Fitting an antibody to the strands of a YlxP-like protein

The binding site on this YlxP-like protein posed a problem of mixed chemistry. Much of it lay on beta strands, bordered by loops and a stretch of helix, and its glutamates and arginine sat among methionine, isoleucine and aromatic side chains. An antibody Fv covering such a surface had to shield the greasy parts from water while finding partners for the charges and backbone groups it buried.

The target sequence: MSIGSLIIEAMIYNAQSLKQKRSVTKSVAARLKQRLNVSIAEINHQDVWQRTEWAIVSVSAEKKQAEKELQKAISILETYNDLEITNITWEWL

The starting Fv: VH: QVQLVQSGAEVKKPGASVKVSCKAFGYIFLFHLLHWVRQAPGQGLEWVGWINPRRGRTNYAQKFQGRVTMTRDTSISTAYMELSRLRSDDTAVYYCARHISTNFDFDIWGQGTMVTVSS VL: DIQMTQSPSSVSASVGDRVTIACRASESISNILNWYQQRPGKAPQLLIYAASSLQSGVPSRFSGSGSGTDFTLTINSLQPEDFATYYCQQSNPNSVTFGGGTKLEIK

This is the structural model for those sequences.
Amino acid sequence: MSIGSLIIEAMIYNAQSLKQKRSVTKSVAARLKQRLNVSIAEINHQDVWQRTEWAIVSVSAEKKQAEKELQKAISILETYNDLEITNITWEWL
Amino acid sequence: QVQLVQSGAEVKKPGASVKVSCKAFGYIFLFHLLHWVRQAPGQGLEWVGWINPRRGRTNYAQKFQGRVTMTRDTSISTAYMELSRLRSDDTAVYYCARHISTNFDFDIWGQGTMVTVSS
Amino acid sequence: DIQMTQSPSSVSASVGDRVTIACRASESISNILNWYQQRPGKAPQLLIYAASSLQSGVPSRFSGSGSGTDFTLTINSLQPEDFATYYCQQSNPNSVTFGGGTKLEIK
Repeated sequence: MSIGSLIIEAMIYNAQSLKQKRSVTKSVAARLKQRLNVSIAEINHQDVWQRTEWAIVSVSAEKKQAEKELQKAISILETYNDLEITNITWEWL
Repeated sequence: QVQLVQSGAEVKKPGASVKVSCKAFGYIFLFHLLHWVRQAPGQGLEWVGWINPRRGRTNYAQKFQGRVTMTRDTSISTAYMELSRLRSDDTAVYYCARHISTNFDFDIWGQGTMVTVSS
Repeated sequence: DIQMTQSPSSVSASVGDRVTIACRASESISNILNWYQQRPGKAPQLLIYAASSLQSGVPSRFSGSGSGTDFTLTINSLQPEDFATYYCQQSNPNSVTFGGGTKLEIK
């Protein structure tokens, strides 16, 4: 059993309000949950317009399967033009 | 083991351009922004900008807009900063620095590249 | 741009002394304030991030405090290796700004 964790730090370029930020962050969470077997939460900067930090977690019998799922999460995040991933931390539990 | 290694010192005349390289070792180049910071002799630190090596996107300080270009080659984990239309007050040590967190703190710095602009 | 004002610009002290260095932002920056140490001829090194969190490997004699606009770096019981220049630094989505530096010299 392997539990993979991504800590993703990102900027949301054009957010001029918390409402605009939440539109992006809710879209991200919904799409990841719809397409992948992952859990996602915003773990910092909840009240900051242009910054966010997510934890994204995947569990599998094998490390390579969890890793593959988390790589797909990164790829989905990169489809958002108004989002810039500034730092990725990868951990295994 | 984690380090940033920069290209050697440069001497340039006013009006020329300089391109400084910064090669990353011991970490995943694509996972961090890379910043450029300069320091004129006897002076403080001045931020030049950042590059995101994943997409190649850049953000430059207003002072350098139109004169600086940051690029990277992901196949060799190397970032570049090119400064054009050099003048004597561009004489400085140029550092690259690794972005580590949402606080925009820089945990690993290159050794610095001295760029001297003189006639 | 947010301006960062450090004081004093220099300070003379002896080994074993306690030194406090101040940094003031022209606008509120919450706790998004970092401190660096730079020895002559060397690149800066991160000491403190998020106003008060010690970077890994930094001795506990260093501490940071403050939020909003007023921040301090305190060095308890100075050691010979602590004689250097210290910079505060803030960032926002569009720019990074450093303080002017504080040179700490041996008395």

Antibody residues carry the prefix H: for the heavy chain or L: for the light chain, and target residues have no prefix. Numbering runs sequentially along each chain and follows no antibody scheme. Each step made one replacement in the reference, meaning the best design up to that point. All structures and binding effects here were computed, and only experiments could confirm them.

The first step was H:R57Y, in CDR-H2. The arginine lay against Y13 and E84 and formed a salt bridge with the latter. The variant was predicted to bind the target less tightly than the reference. The tyrosine only grazed E84, so the likely cost was the loss of a charge pair and its surrounding packing, neither of which the neutral ring replaced.

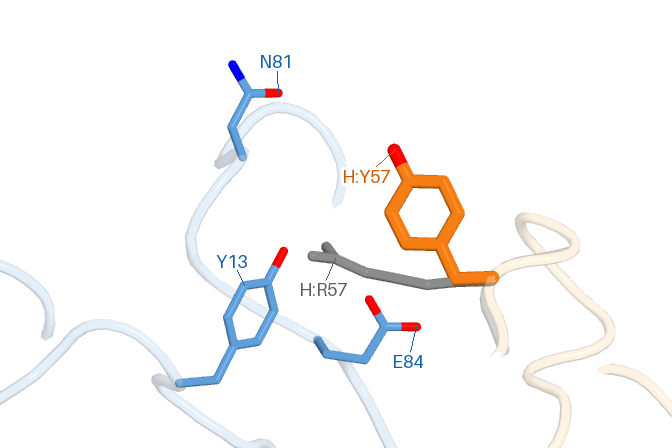
H:R57Y with target residues Y13, N81 and E84, showing the old side chain in gray, the new one in orange and the target residues in blue. Dashes in these pictures mark polar contacts in a single prediction; only those that persist from model to model count as bonds in the text.

Nearby, H:R55T replaced another arginine that paired with E84, this one also hydrogen bonded to the backbone of L83. The replacement was expected to leave the antibody about as able to bind as before, and it was not kept. Threonine made its own hydrogen bond to E84, while H:R57 lost its packing against Y13. A neutral polar contact may have sufficed because H:R57 still supplied a positive charge.

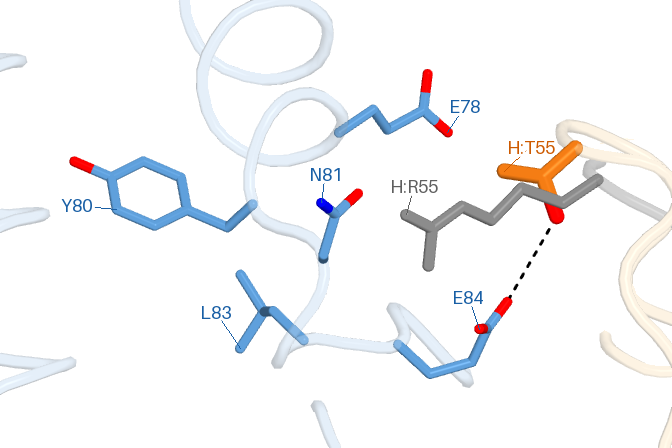
H:R55T with target residues E78, Y80, N81, L83 and E84.

In CDR-H3, H:T102D changed a threonine that rested against E9 and H45, hydrogen bonded to H45, and used its backbone to bond with E9 and R51. Modeling suggested that the antibody roughly retained its affinity, so the starting design remained the reference. Aspartate preserved all these contacts but brought a negative charge close to E9 and E53. Any repulsion was apparently small or offset.

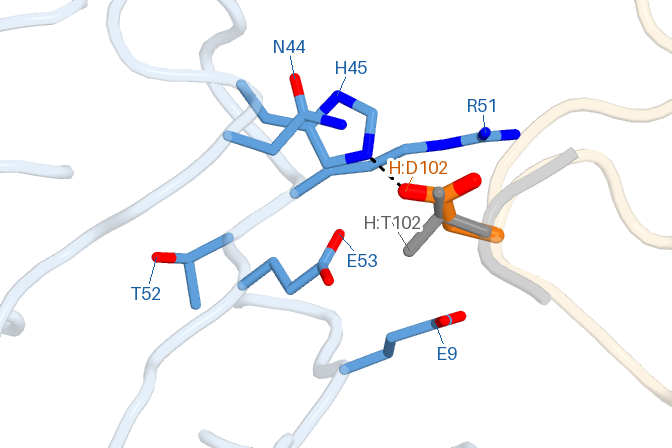
H:T102D with target residues E9, N44, H45, R51, T52 and E53.

H:T102G removed the same threonine side chain from its place against E9 and H45. In terms of predicted binding, this was an improvement, and the variant became the reference. Glycine kept only the backbone hydrogen bonds to E9 and R51, so the contacts alone did not explain the gain. Perhaps it let the loop make those bonds with less strain or crowding than threonine or aspartate allowed.

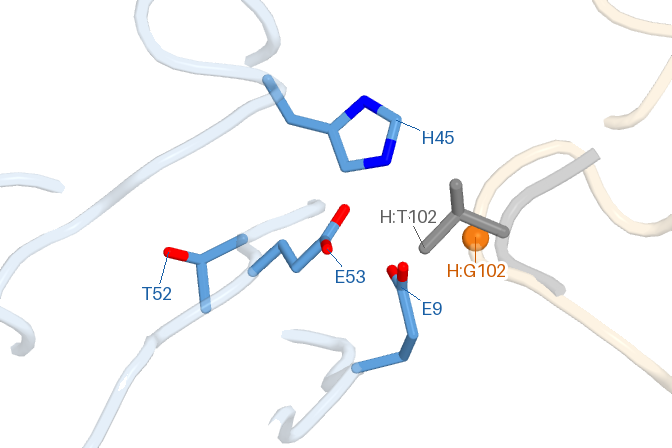
H:T102G with target residues E9, H45, T52 and E53.

With the glycine in place, H:F104I exchanged a CDR-H3 ring that lay against M11 and R51 for a branched aliphatic side chain. This variant was expected to bind less tightly than the reference. Isoleucine still met R51 but no longer packed against M11, and a new hydrogen bond from H:R57 to the N81 backbone did not compensate. The position seemed to need enough reach to cover both target side chains.

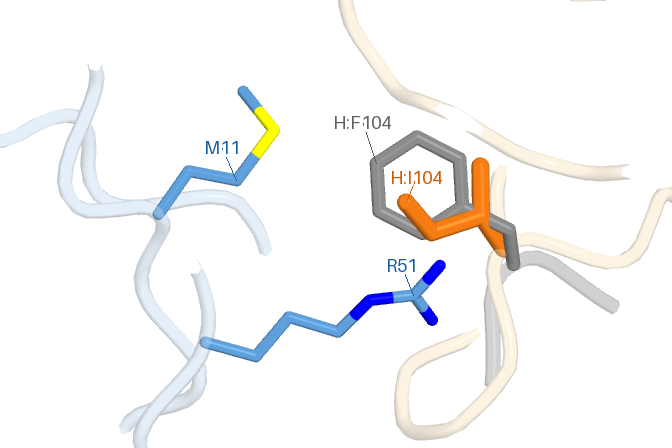
H:F104I with target residues M11 and R51.

H:F104V put a still smaller side chain where the phenylalanine had spanned M11 and R51. It was predicted to leave the antibody less able to bind. Valine hardly reached R51, and H:R55 lost its links to L83 and E84. As with isoleucine, being hydrophobic was probably insufficient without the broad face of a ring.

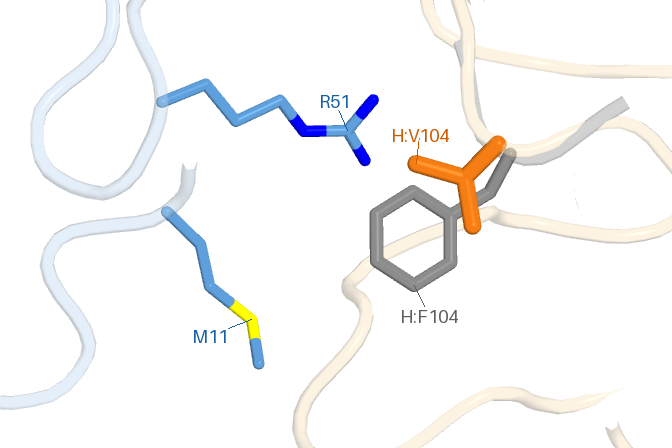
H:F104V with target residues M11 and R51.

Back in CDR-H2, H:R54Q replaced an arginine that formed a salt bridge with E78 on the target helix and leaned on the strand residue I88. Modeling suggested a large loss of affinity. Glutamine made only glancing contact with either residue. Shorter and uncharged, it presumably could do neither of the arginine's jobs.

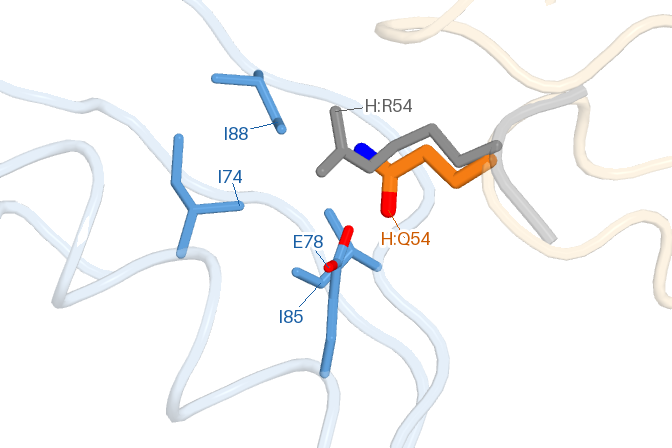
H:R54Q with target residues I74, E78, I85 and I88.

H:R54L swapped that arginine, with its contacts to E78 and I88, for a purely hydrophobic residue. For predicted binding, it was a long way backward from the reference. Leucine did settle against E78 and I85, but it offered the carboxylate no polar partner. This suggested that packing could not stand in for the salt bridge.

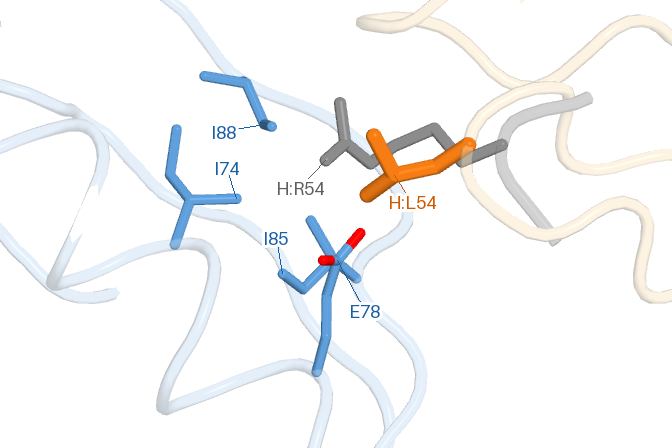
H:R54L with target residues I74, E78, I85 and I88.

The next step, H:W50H, changed a CDR-H2 tryptophan that covered M11 and E84. The variant was predicted to hold the target less tightly than the reference. Histidine merely brushed Y13 and E84, and both H:R55 and H:R57 lost their salt bridges to E84. Besides burying surface, the large indole may have helped position the glutamate for its partners.

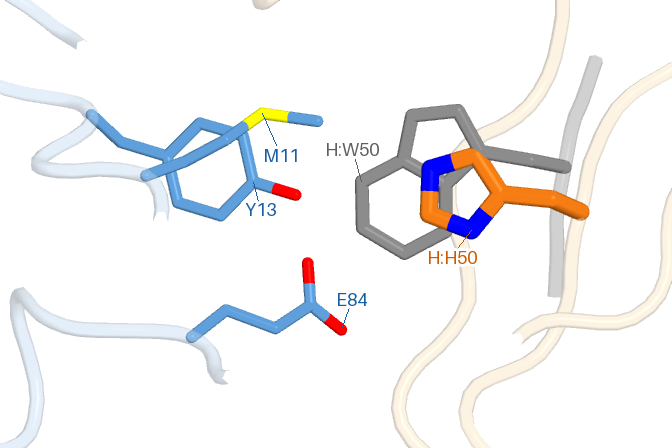
H:W50H with target residues M11, Y13 and E84.

H:W50A cut the same side chain, which had reached M11 and E84, back to a methyl group. This was expected to leave the antibody far less able to bind. Alanine made no lasting contact with the target, H:R55 lost its salt bridge, and H:H99 no longer packed against T86. Hydrogen bonds gained by H:R57 and H:I100 did not make up the difference. Together with the histidine result, this pointed to a need for bulk here.

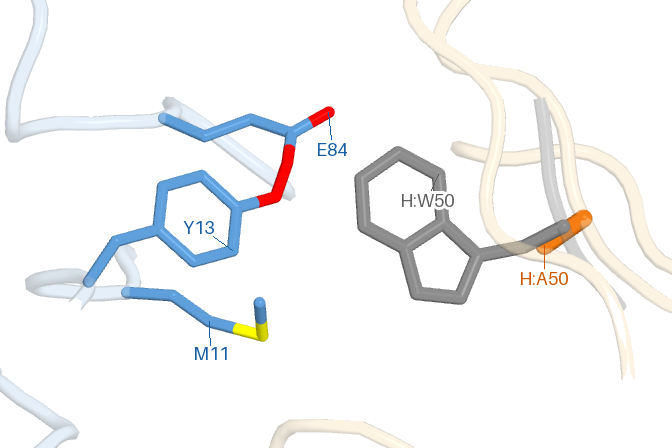
H:W50A with target residues M11, Y13 and E84.

In CDR-H1, H:F31M replaced a phenylalanine whose ring sat against I88 and W90 while its backbone hydrogen bonded to that of I88. Modeling suggested that the antibody lost affinity. Methionine kept both interactions with I88, and H:R57 gained a bond to the N81 backbone, but the packing against W90 disappeared. Contact between the two aromatic side chains was probably what the phenylalanine had added.

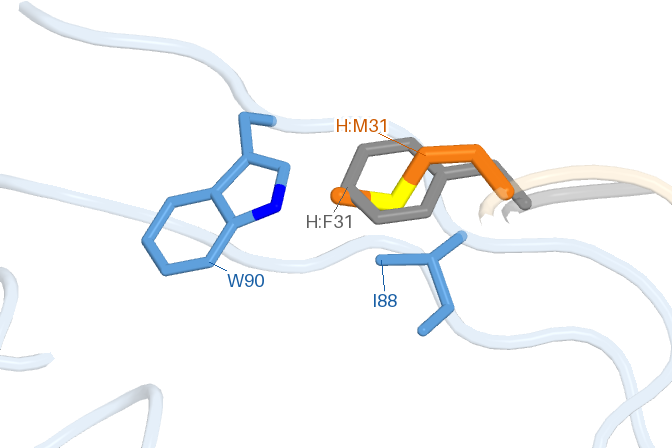
H:F31M with target residues I88 and W90.

The reference still carried only H:T102G when H:F104W enlarged the ring facing M11 and R51. In terms of computed binding, this was an improvement, and it was carried forward. Tryptophan met the same two residues, while contacts shifted elsewhere. H:R57 bonded to the N81 backbone, the H:I100 backbone bonded to N87, and H:R54 moved its packing from I88 to E78. Hydrogen bonds from H:H32 to N87 and from H:G102 to E9 were lost. A wider aromatic face plausibly suited the methionine and the flat guanidinium group, consistent with the isoleucine and valine results, though the other shifts may have contributed.

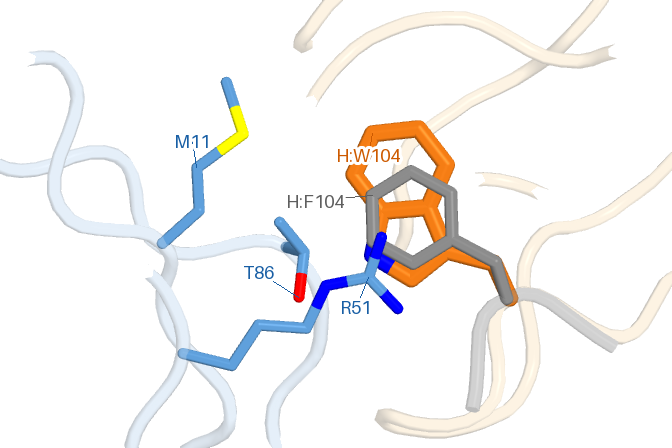
H:F104W with target residues M11, R51 and T86.

On this new reference, H:R54N replaced the arginine that now both lay against E78 and paired with its charge. The variant was predicted to bind far less tightly. Asparagine managed a hydrogen bond to E78, but like glutamine and leucine it was neutral and shorter than arginine. The simplest reading of all three was that E78 called for a positive charge on a long side chain.

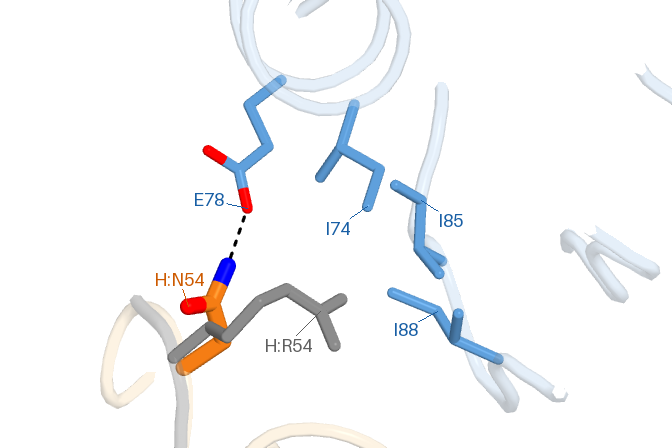
H:R54N with target residues I74, E78, I85 and I88.

H:N52Y changed a CDR-H2 asparagine that nestled against E84 and hydrogen bonded to both that residue and the I85 backbone. It was expected to leave the antibody much less able to bind. The modeling gave no reliable placement for this variant, so its contacts could not be read. A bulky ring may simply not have fitted where the small amide had.

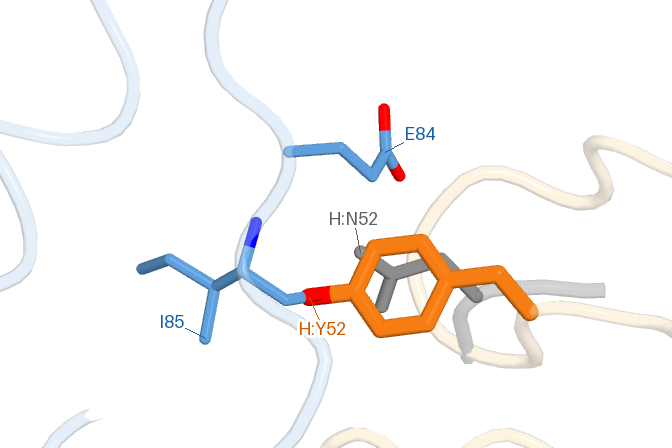
H:N52Y with target residues E84 and I85.

On the light chain, L:I32Y replaced a CDR-L1 isoleucine that only skimmed R51. Modeling suggested that the antibody gained affinity, and the variant became the reference. Tyrosine lay against H45, V48 and R51 and hydrogen bonded to H45, while H:R57 picked up packing against Y13. The longer side chain probably filled an underused edge of the interface, with a ring and hydroxyl suited to its partly polar surface.

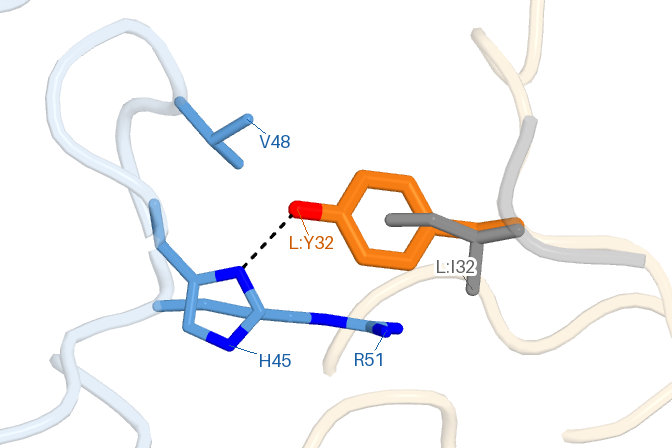
L:I32Y with target residues H45, V48 and R51.

The best design overall was H:T102G+H:F104W+L:I32Y. It was predicted to bind far better than the starting Fv, and its interface was modeled with confidence.

Its sequence: VH: QVQLVQSGAEVKKPGASVKVSCKAFGYIFLFHLLHWVRQAPGQGLEWVGWINPRRGRTNYAQKFQGRVTMTRDTSISTAYMELSRLRSDDTAVYYCARHISGNWDFDIWGQGTMVTVSS VL: DIQMTQSPSSVSASVGDRVTIACRASESISNYLNWYQQRPGKAPQLLIYAASSLQSGVPSRFSGSGSGTDFTLTINSLQPEDFATYYCQQSNPNSVTFGGGTKLEIK

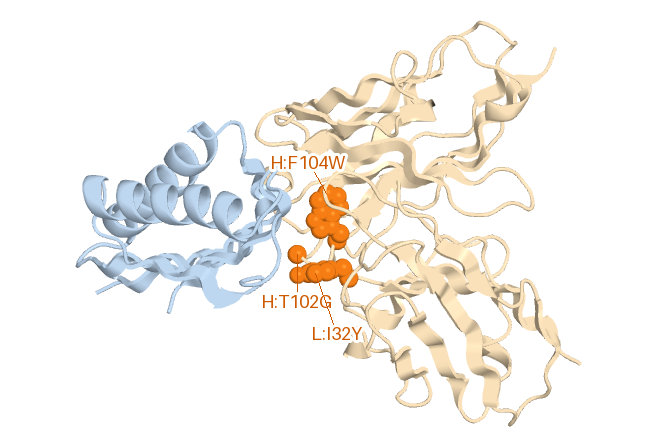
The whole final complex, with the target in pale blue, the antibody in pale orange and the side chains that differ from the start as orange spheres.

Taken together, the predictions favored a binder that met the target's strands with backbone hydrogen bonds and covered their side chains with rings. The backbones of H:F31 and H:L33 paired with I88 and T86. Around them, the preferred residues were phenylalanine at H:31 for I88 and W90, tryptophan at H:50 for M11, Y13 and E84, tryptophan at H:104 for M11 and R51, and tyrosine at L:32 for H45, V48 and R51.

For the acidic part of the site, the predictions favored arginine at H:57 facing E84 and, above all, at H:54 facing E78, with a compact asparagine at H:52. H:55 accepted either arginine or threonine, and H:102 did best as glycine, making contact through its backbone alone. The changes to avoid were neutral residues at H:54 or H:57, a bulky ring at H:52, and smaller or nonaromatic side chains at H:31, H:50 and H:104.